Scientist: The target is a DUF5606 domain-containing protein from Bacteroidota: MNLEKYVAVSGMPGIFKLVSTRNNGLLVADMDTEKTKFYTMRKHQFTPLGSVAIYTYGDAVAIGDVFKAMHDQQAENPILEPNAPAPQLFDYFDKILPDFDRDRVFISDIKKVIKWYNFLDKRNALDFSGKDAKSEEE

The starting antibody Fv, numbered sequentially along its heavy (HC) and light (LC) chains, is: VH: QVQLVQSGAEVKKPGASVKVSCKASGYTFTDHPLNWVRQAPGQGLEWMGDIAMKRDKTQYDKKFQGRVTMTRDTSISTAYMELSRLRSDDTAVYYCARADRDVRLIKSFDVWGQGTTVTVSS VL: DIQMTQSPSFLSASVGDRVTITCRASQGIGLALAWYQQKPEKAPKRLIYAAFVLASGVPSRFSGSGSGTEFTLTISSLQPEDFATYYCQQALSRRFTFGQGTKLEIK

Folding the sequences together gives this model.
Amino acid sequence: MNLEKYVAVSGMPGIFKLVSTRNNGLLVADMDTEKTKFYTMRKHQFTPLGSVAIYTYGDAVAIGDVFKAMHDQQAENPILEPNAPAPQLFDYFDKILPDFDRDRVFISDIKKVIKWYNFLDKRNALDFSGKDAKSEEE
Amino acid sequence: QVQLVQSGAEVKKPGASVKVSCKASGYTFTDHPLNWVRQAPGQGLEWMGDIAMKRDKTQYDKKFQGRVTMTRDTSISTAYMELSRLRSDDTAVYYCARADRDVRLIKSFDVWGQGTTVTVSS
Amino acid sequence: DIQMTQSPSFLSASVGDRVTITCRASQGIGLALAWYQQKPEKAPKRLIYAAFVLASGVPSRFSGSGSGTEFTLTISSLQPEDFATYYCQQALSRRFTFGQGTKLEIK
Repeated sequence: MNLEKYVAVSGMPGIFKLVSTRNNGLLVADMDTEKTKFYTMRKHQFTPLGSVAIYTYGDAVAIGDVFKAMHDQQAENPILEPNAPAPQLFDYFDKILPDFDRDRVFISDIKKVIKWYNFLDKRNALDFSGKDAKSEEE
Repeated sequence: QVQLVQSGAEVKKPGASVKVSCKASGYTFTDHPLNWVRQAPGQGLEWMGDIAMKRDKTQYDKKFQGRVTMTRDTSISTAYMELSRLRSDDTAVYYCARADRDVRLIKSFDVWGQGTTVTVSS
Repeated sequence: DIQMTQSPSFLSASVGDRVTITCRASQGIGLALAWYQQKPEKAPKRLIYAAFVLASGVPSRFSGSGSGTEFTLTISSLQPEDFATYYCQQALSRRFTFGQGTKLEIK
């Protein structure tokens, strides 16, 4: 799964497609309308999803692999609503990522992972075919 | 204003221990793990480990396992790194560094302490 | 461990020059890379995170690019205050590793 084109922008809901980098900000496209907008690095923080990993008590796990686990388990482990009570969100995430680091991963992080998954899945943006060109065939 | 202020320089003999403090201010201390990074003279940066604040959980690089202890006192917003059985090649500047939480789930170090020079000489 | 290799180890350039520093990871790290500037006897300062995102307060002449195993830091028009050592850092594995550094001199 390649997530390098997807970026979250502080203060804005949802996820955008990266169009181009500029020296003072990012040009991104709305995933529904395809309209482009420029966000400055002075006013916004950016979260490129290709840079996101979830701490475990072992190695960190790239968020693409977390999304795949959420997808693969959803029949027997339904994806919770982001506003579910905190104990339930922790128990859900424990099934997704059994060794996730409860000392470094906050409930707000879990909520964000669920919101990102739902946003991308609704738009058919997650490729669960099991192939990242660098991780499996190279 | 977010700040990390470290204890002063130390001179130690081989076989001794050193304990470096890092006092945090300007943010909620328990929201950010603290990392320890060292730099020997003329050398690059070397990650030593980190400590989570909520339950005092540590992770150490294997090079320092068994010699390093990282602790914290949340009542005074202060973290500590203790390195035992010092050798001459432990001479370095020791930094505390805060993991960035403003870009959630991404780990780079947005705030650094000023550094603490530890000299180990016989 | 993920090993980070920088090149060049030493660079001399003039004010106004475009400077490029490269960083190579021993395995794919996606976009999980940061760049730091360190001036003599000072702590490192974060310039870039997530391979290409400029940290707050950093001049726009700094930019980052790359993904996977190959990354670059570019200074578009070198200024006298840019004399420093530059480090890359992988942020994927929790055993964070740094490149060996690139010392930049201004002439």

Colleague: All structures and outcomes here are computed predictions, with no binding measurements behind them.

Scientist: The first trial is HC K107R, where the lysine lies against target Tyr55. What happens?

Colleague: The modelled interaction gets stronger, and the mutation is kept. Arginine still meets target Tyr55, although LC Phe96 loses that ring and LC Arg94 loses target Tyr57. The flat guanidinium group may suit an aromatic neighbour better.

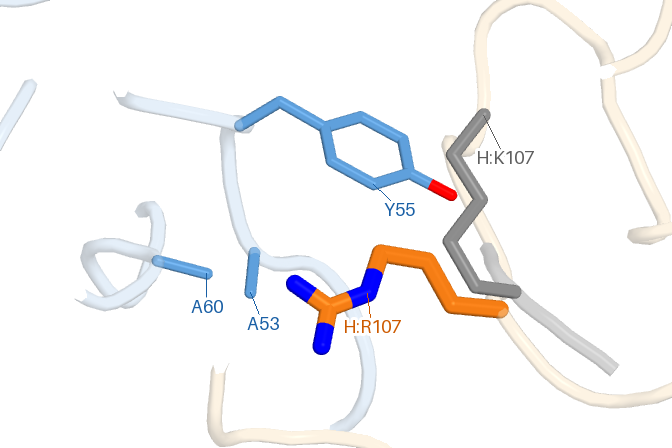
HC K107R, with the old side chain gray, the new one orange, and target Ala53, Tyr55 and Ala60 blue. In every panel, a dashed line is a polar contact in that particular model; the text goes by what most predictions agree on, which may be fewer bonds.

Scientist: What about HC T30I? The threonine only grazes target Phe106.

Colleague: The ranking is about level, so threonine stays. Isoleucine is just as peripheral. HC Arg104 takes over target Phe106 and Asp109 from HC Arg101, perhaps an even trade.

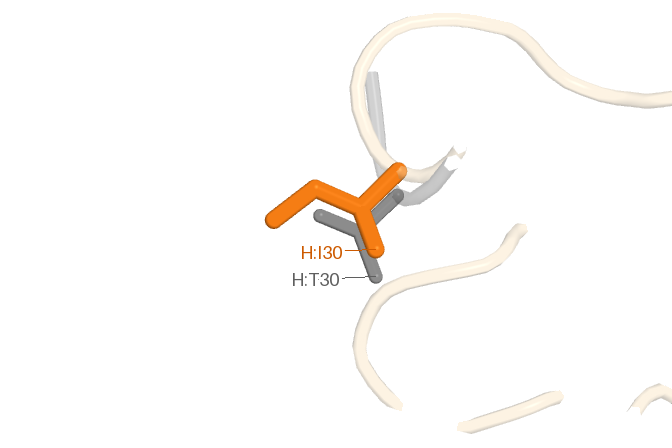
HC T30I, with no target residue near enough to draw.

Scientist: Next come HC Q59S, HC L105S and LC L54E. HC Gln59 hydrogen-bonds to target Asp101 and touches target Arg104. HC Leu105 rests against target Val52, Ile54 and Asp109, and LC Leu54 against target Met41.

Colleague: This ranks lower and is dropped. HC Ser59 scarcely reaches target Arg104, HC Ser105 hydrogen-bonds to the target Ala53 backbone, and LC Glu54 still meets target Met41. Lost hydrophobic packing is a plausible cause, but the mutations' effects cannot be separated.

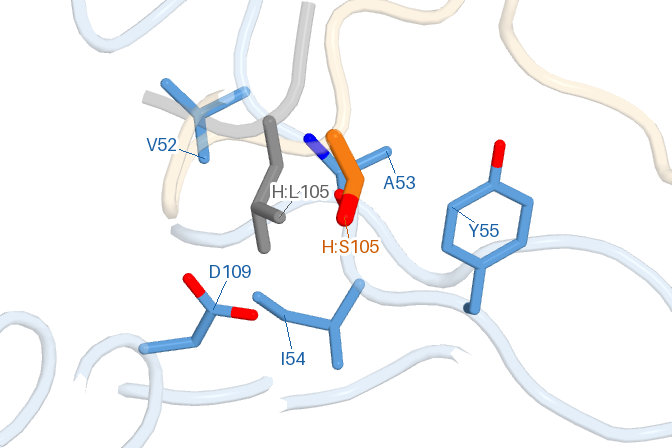
HC L105S beside target Val52, Ala53, Ile54 and Asp109.

Scientist: HC Asp50 forms a salt bridge with target Arg104. How does HC D50K fare?

Colleague: The modelled interaction gets far weaker, so aspartate stays. The antibody can no longer be placed reliably, probably because a positive charge now faces the arginine.

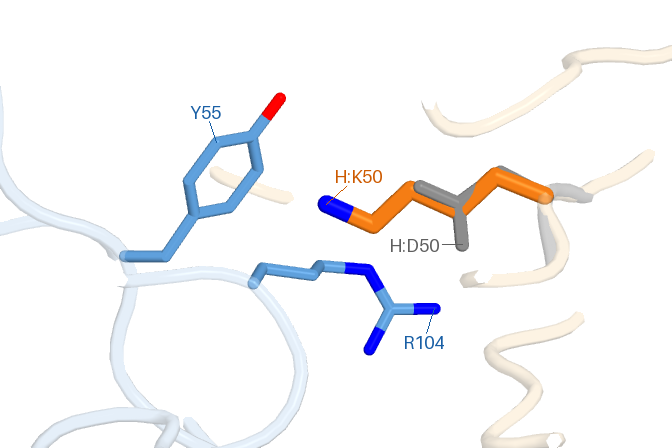
HC D50K laid onto the earlier design's pose, with target Tyr55 and Arg104.

Scientist: And HC K54W with LC A32Y and LC S93Y? HC Lys54 brushes target Phe106, LC Ala32 skims target Gly50 and Ser51, and LC Ser93 just reaches target Asp59.

Colleague: That ranks far lower and is discarded. No dependable arrangement of the complex emerges. The large rings may crowd the interface, though none can be blamed individually.

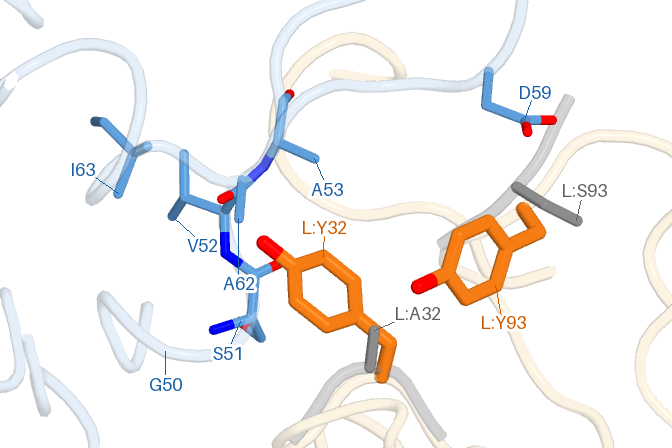
LC A32Y and S93Y, with target residues including Gly50, Ser51 and Asp59.

Scientist: In the best design so far, HC Arg104 hydrogen-bonds to target Gln45 and touches target Thr47. What does HC R104S do?

Colleague: The rank hardly moves, and arginine remains. Serine makes only glancing contact with target Thr47, Asp109 and Lys112. The arginine switches partners between models, which suggests those contacts are dispensable.

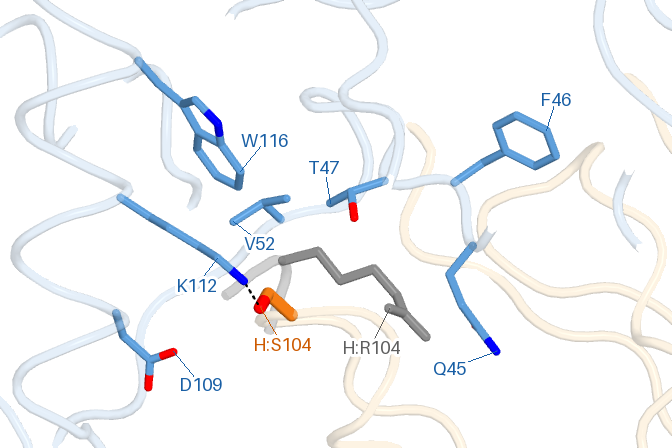
HC R104S near target Gln45, Thr47, Asp109 and Lys112.

Scientist: Then LC L31P. The leucine sits against target Glu4, Gly50 and Ser51, with a backbone-to-backbone hydrogen bond to that glycine.

Colleague: The modelled interaction becomes much weaker, and leucine is retained. Proline touches the same residues, but the hydrogen bond disappears. Its missing amide hydrogen and rigid backbone are likely reasons.

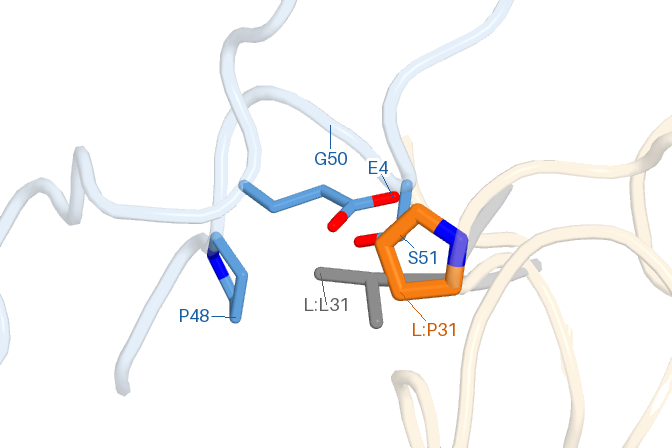
LC L31P with target Glu4, Pro48, Gly50 and Ser51.

Scientist: Next door is LC G30K, where the glycine lightly touches target Glu4 and Gly50.

Colleague: It ranks higher and becomes the best design so far. Lysine reaches target Ala62, and its long aliphatic stem may add packing that glycine cannot offer. Contacts also shift elsewhere, with HC Val103 gaining target Thr47, so the cause may not be purely local.

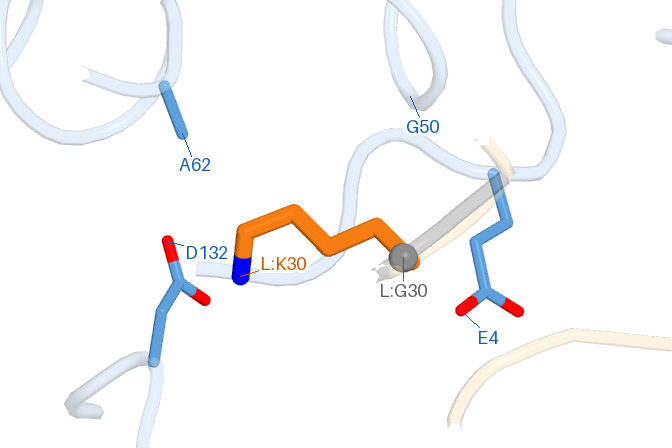
LC G30K with target Glu4, Gly50, Ala62 and Asp132.

Scientist: HC Ile106 leans on target Thr47 and Ser51. How about HC I106V?

Colleague: The modelled interaction is essentially unchanged, so isoleucine stays. The shorter valine only skims both residues, suggesting that this packing contributes little.

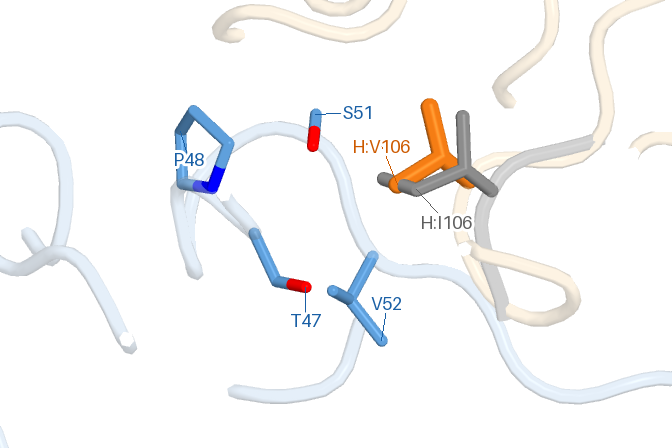
HC I106V with target Thr47, Pro48, Ser51 and Val52.

Scientist: And LC L54V, at the leucine touching target Met41?

Colleague: It ranks about the same and is not adopted. Valine keeps the contact, so a smaller hydrophobic side chain seems sufficient.

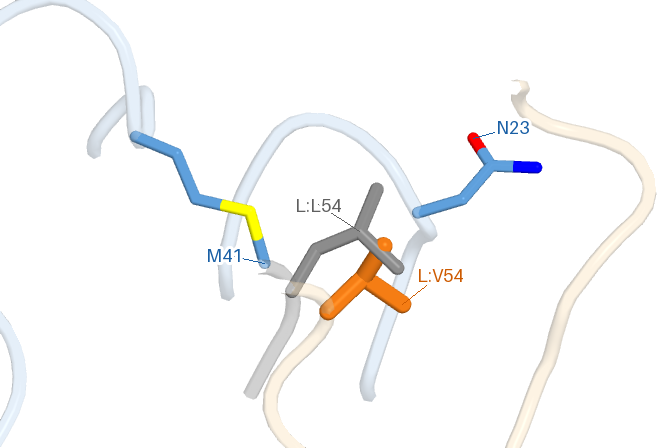
LC L54V beside target Asn23 and Met41.

Scientist: HC I106S returns to the isoleucine against target Thr47 and Ser51. What follows?

Colleague: The ranking holds steady, and isoleucine again remains. Serine retains only a faint touch on target Ser51, while HC Arg101 regains target Phe106 and a salt bridge to target Asp109. Taken with valine, this points to a tolerant position.

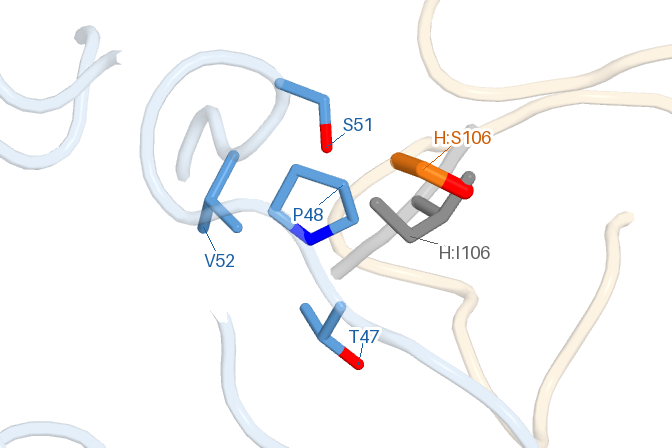
HC I106S with target Thr47, Pro48, Ser51 and Val52.

Scientist: Now HC H32S, K57S and V103N together. HC His32 has no stable target contact. HC Lys57 touches target Tyr57 and Asp103, and its backbone hydrogen-bonds to target Arg104. HC Val103 rests on target Thr47.

Colleague: The modelled interaction gets stronger, and all three carry forward. HC Ser57 keeps the backbone bond and adds hydrogen bonds to target Asp103 and Arg104. HC Asn103 hydrogen-bonds to target Thr47 and the target Phe46 backbone, while HC Ser32 still lacks a steady partner. Better polar pairing probably helps, but no single mutation can take the credit.

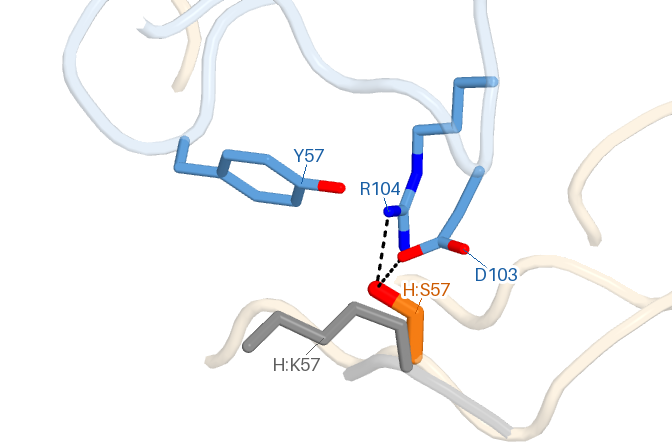
HC K57S with target Tyr57, Asp103 and Arg104.

Scientist: What of HC I51Y, HC A52Q and LC S93N? HC Ile51 grazes target Arg104, HC Ala52 sits against target Asp103 and Arg104, and LC Ser93 brushes target Asp59 and Ala60.

Colleague: The combination ranks lower and is set aside. HC Tyr51 remains marginal and LC Asn93 settles against target Asp59. HC Gln52 loses target Asp103, as does the salt bridge from HC Arg55. Added bulk may disturb this HC loop, though the trial isolates no cause.

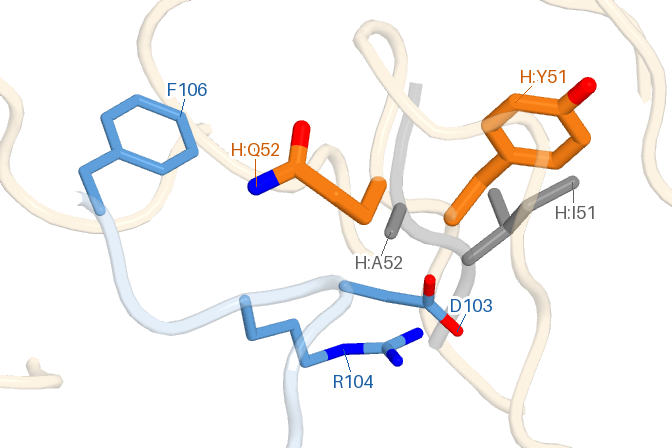
HC A52Q and I51Y with target Asp103, Arg104 and Phe106.

Scientist: Consider HC S57Y with LC S93H and R94I. HC Ser57 hydrogen-bonds to target Asp103 and Arg104, and LC Ser93 skims target Asp59 and Ala60. LC Arg94 lies against that Asp59 and bonds to it through its own backbone.

Colleague: There is little change in rank, so none is kept. HC Tyr57 gives up serine's side-chain hydrogen bonds but touches target Tyr57. LC His93 hydrogen-bonds to target Asp59, and LC Ile94 preserves the backbone bond. Gains and losses may cancel.

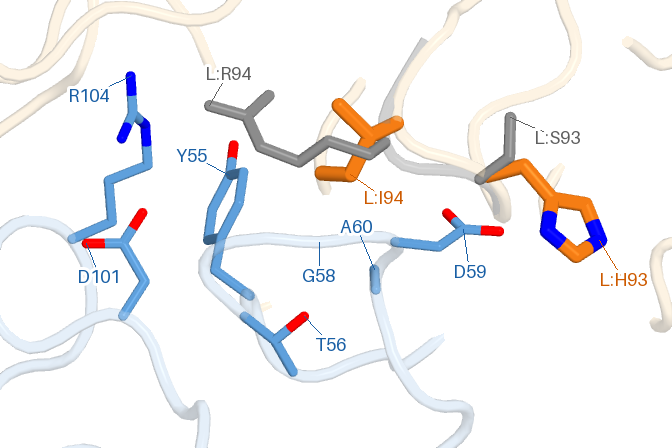
LC R94I and S93H, with target residues including Gly58, Asp59 and Ala60.

Scientist: Which design is best overall?

Colleague: The one carrying HC H32S, K57S, V103N and K107R with LC G30K, which ranks far higher than the start and has a confidently predicted interface: VH: QVQLVQSGAEVKKPGASVKVSCKASGYTFTDSPLNWVRQAPGQGLEWMGDIAMKRDSTQYDKKFQGRVTMTRDTSISTAYMELSRLRSDDTAVYYCARADRDNRLIRSFDVWGQGTTVTVSS VL: DIQMTQSPSFLSASVGDRVTITCRASQGIKLALAWYQQKPEKAPKRLIYAAFVLASGVPSRFSGSGSGTEFTLTISSLQPEDFATYYCQQALSRRFTFGQGTKLEIK

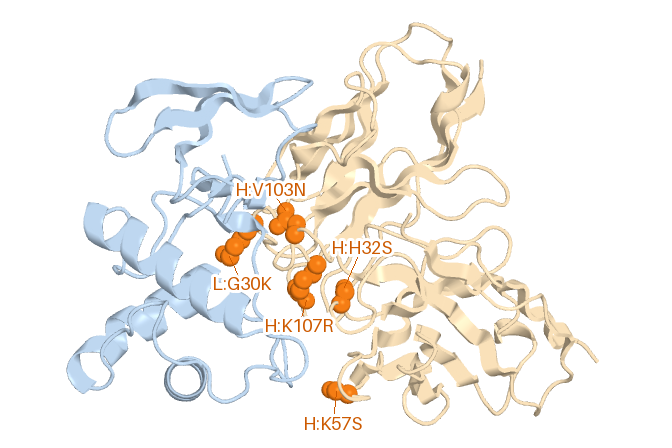
The final complex, with the target pale blue, the binder pale orange and side chains that differ from the start as orange spheres.

Scientist: So what does this target want from a binder?

Colleague: The predictions favor complementary charges around target Asp103 and Arg104: HC Arg55 for the aspartate and, especially, HC Asp50 for the arginine. Small HC Ala52 and Ser57 fit alongside, and HC Asn103 offers hydrogen bonds to target Phe46 and Thr47, though these three are tested only in combinations. Single mutations support HC Arg107 against target Tyr55 and LC Lys30 against target Ala62.

Hydrophobic contacts come from HC Leu105 on target Val52 and Trp116, and from the unvaried LC Phe52 on target Leu18, Leu26 and Pro48. At LC position 31, the predictions favor a backbone able to hydrogen-bond with target Gly50. HC positions 104 and 106 tolerate smaller side chains.

They argue against lysine at HC position 50, proline at LC position 31 and, less certainly, adding several bulky side chains around small interface residues or making the contacting leucines polar together.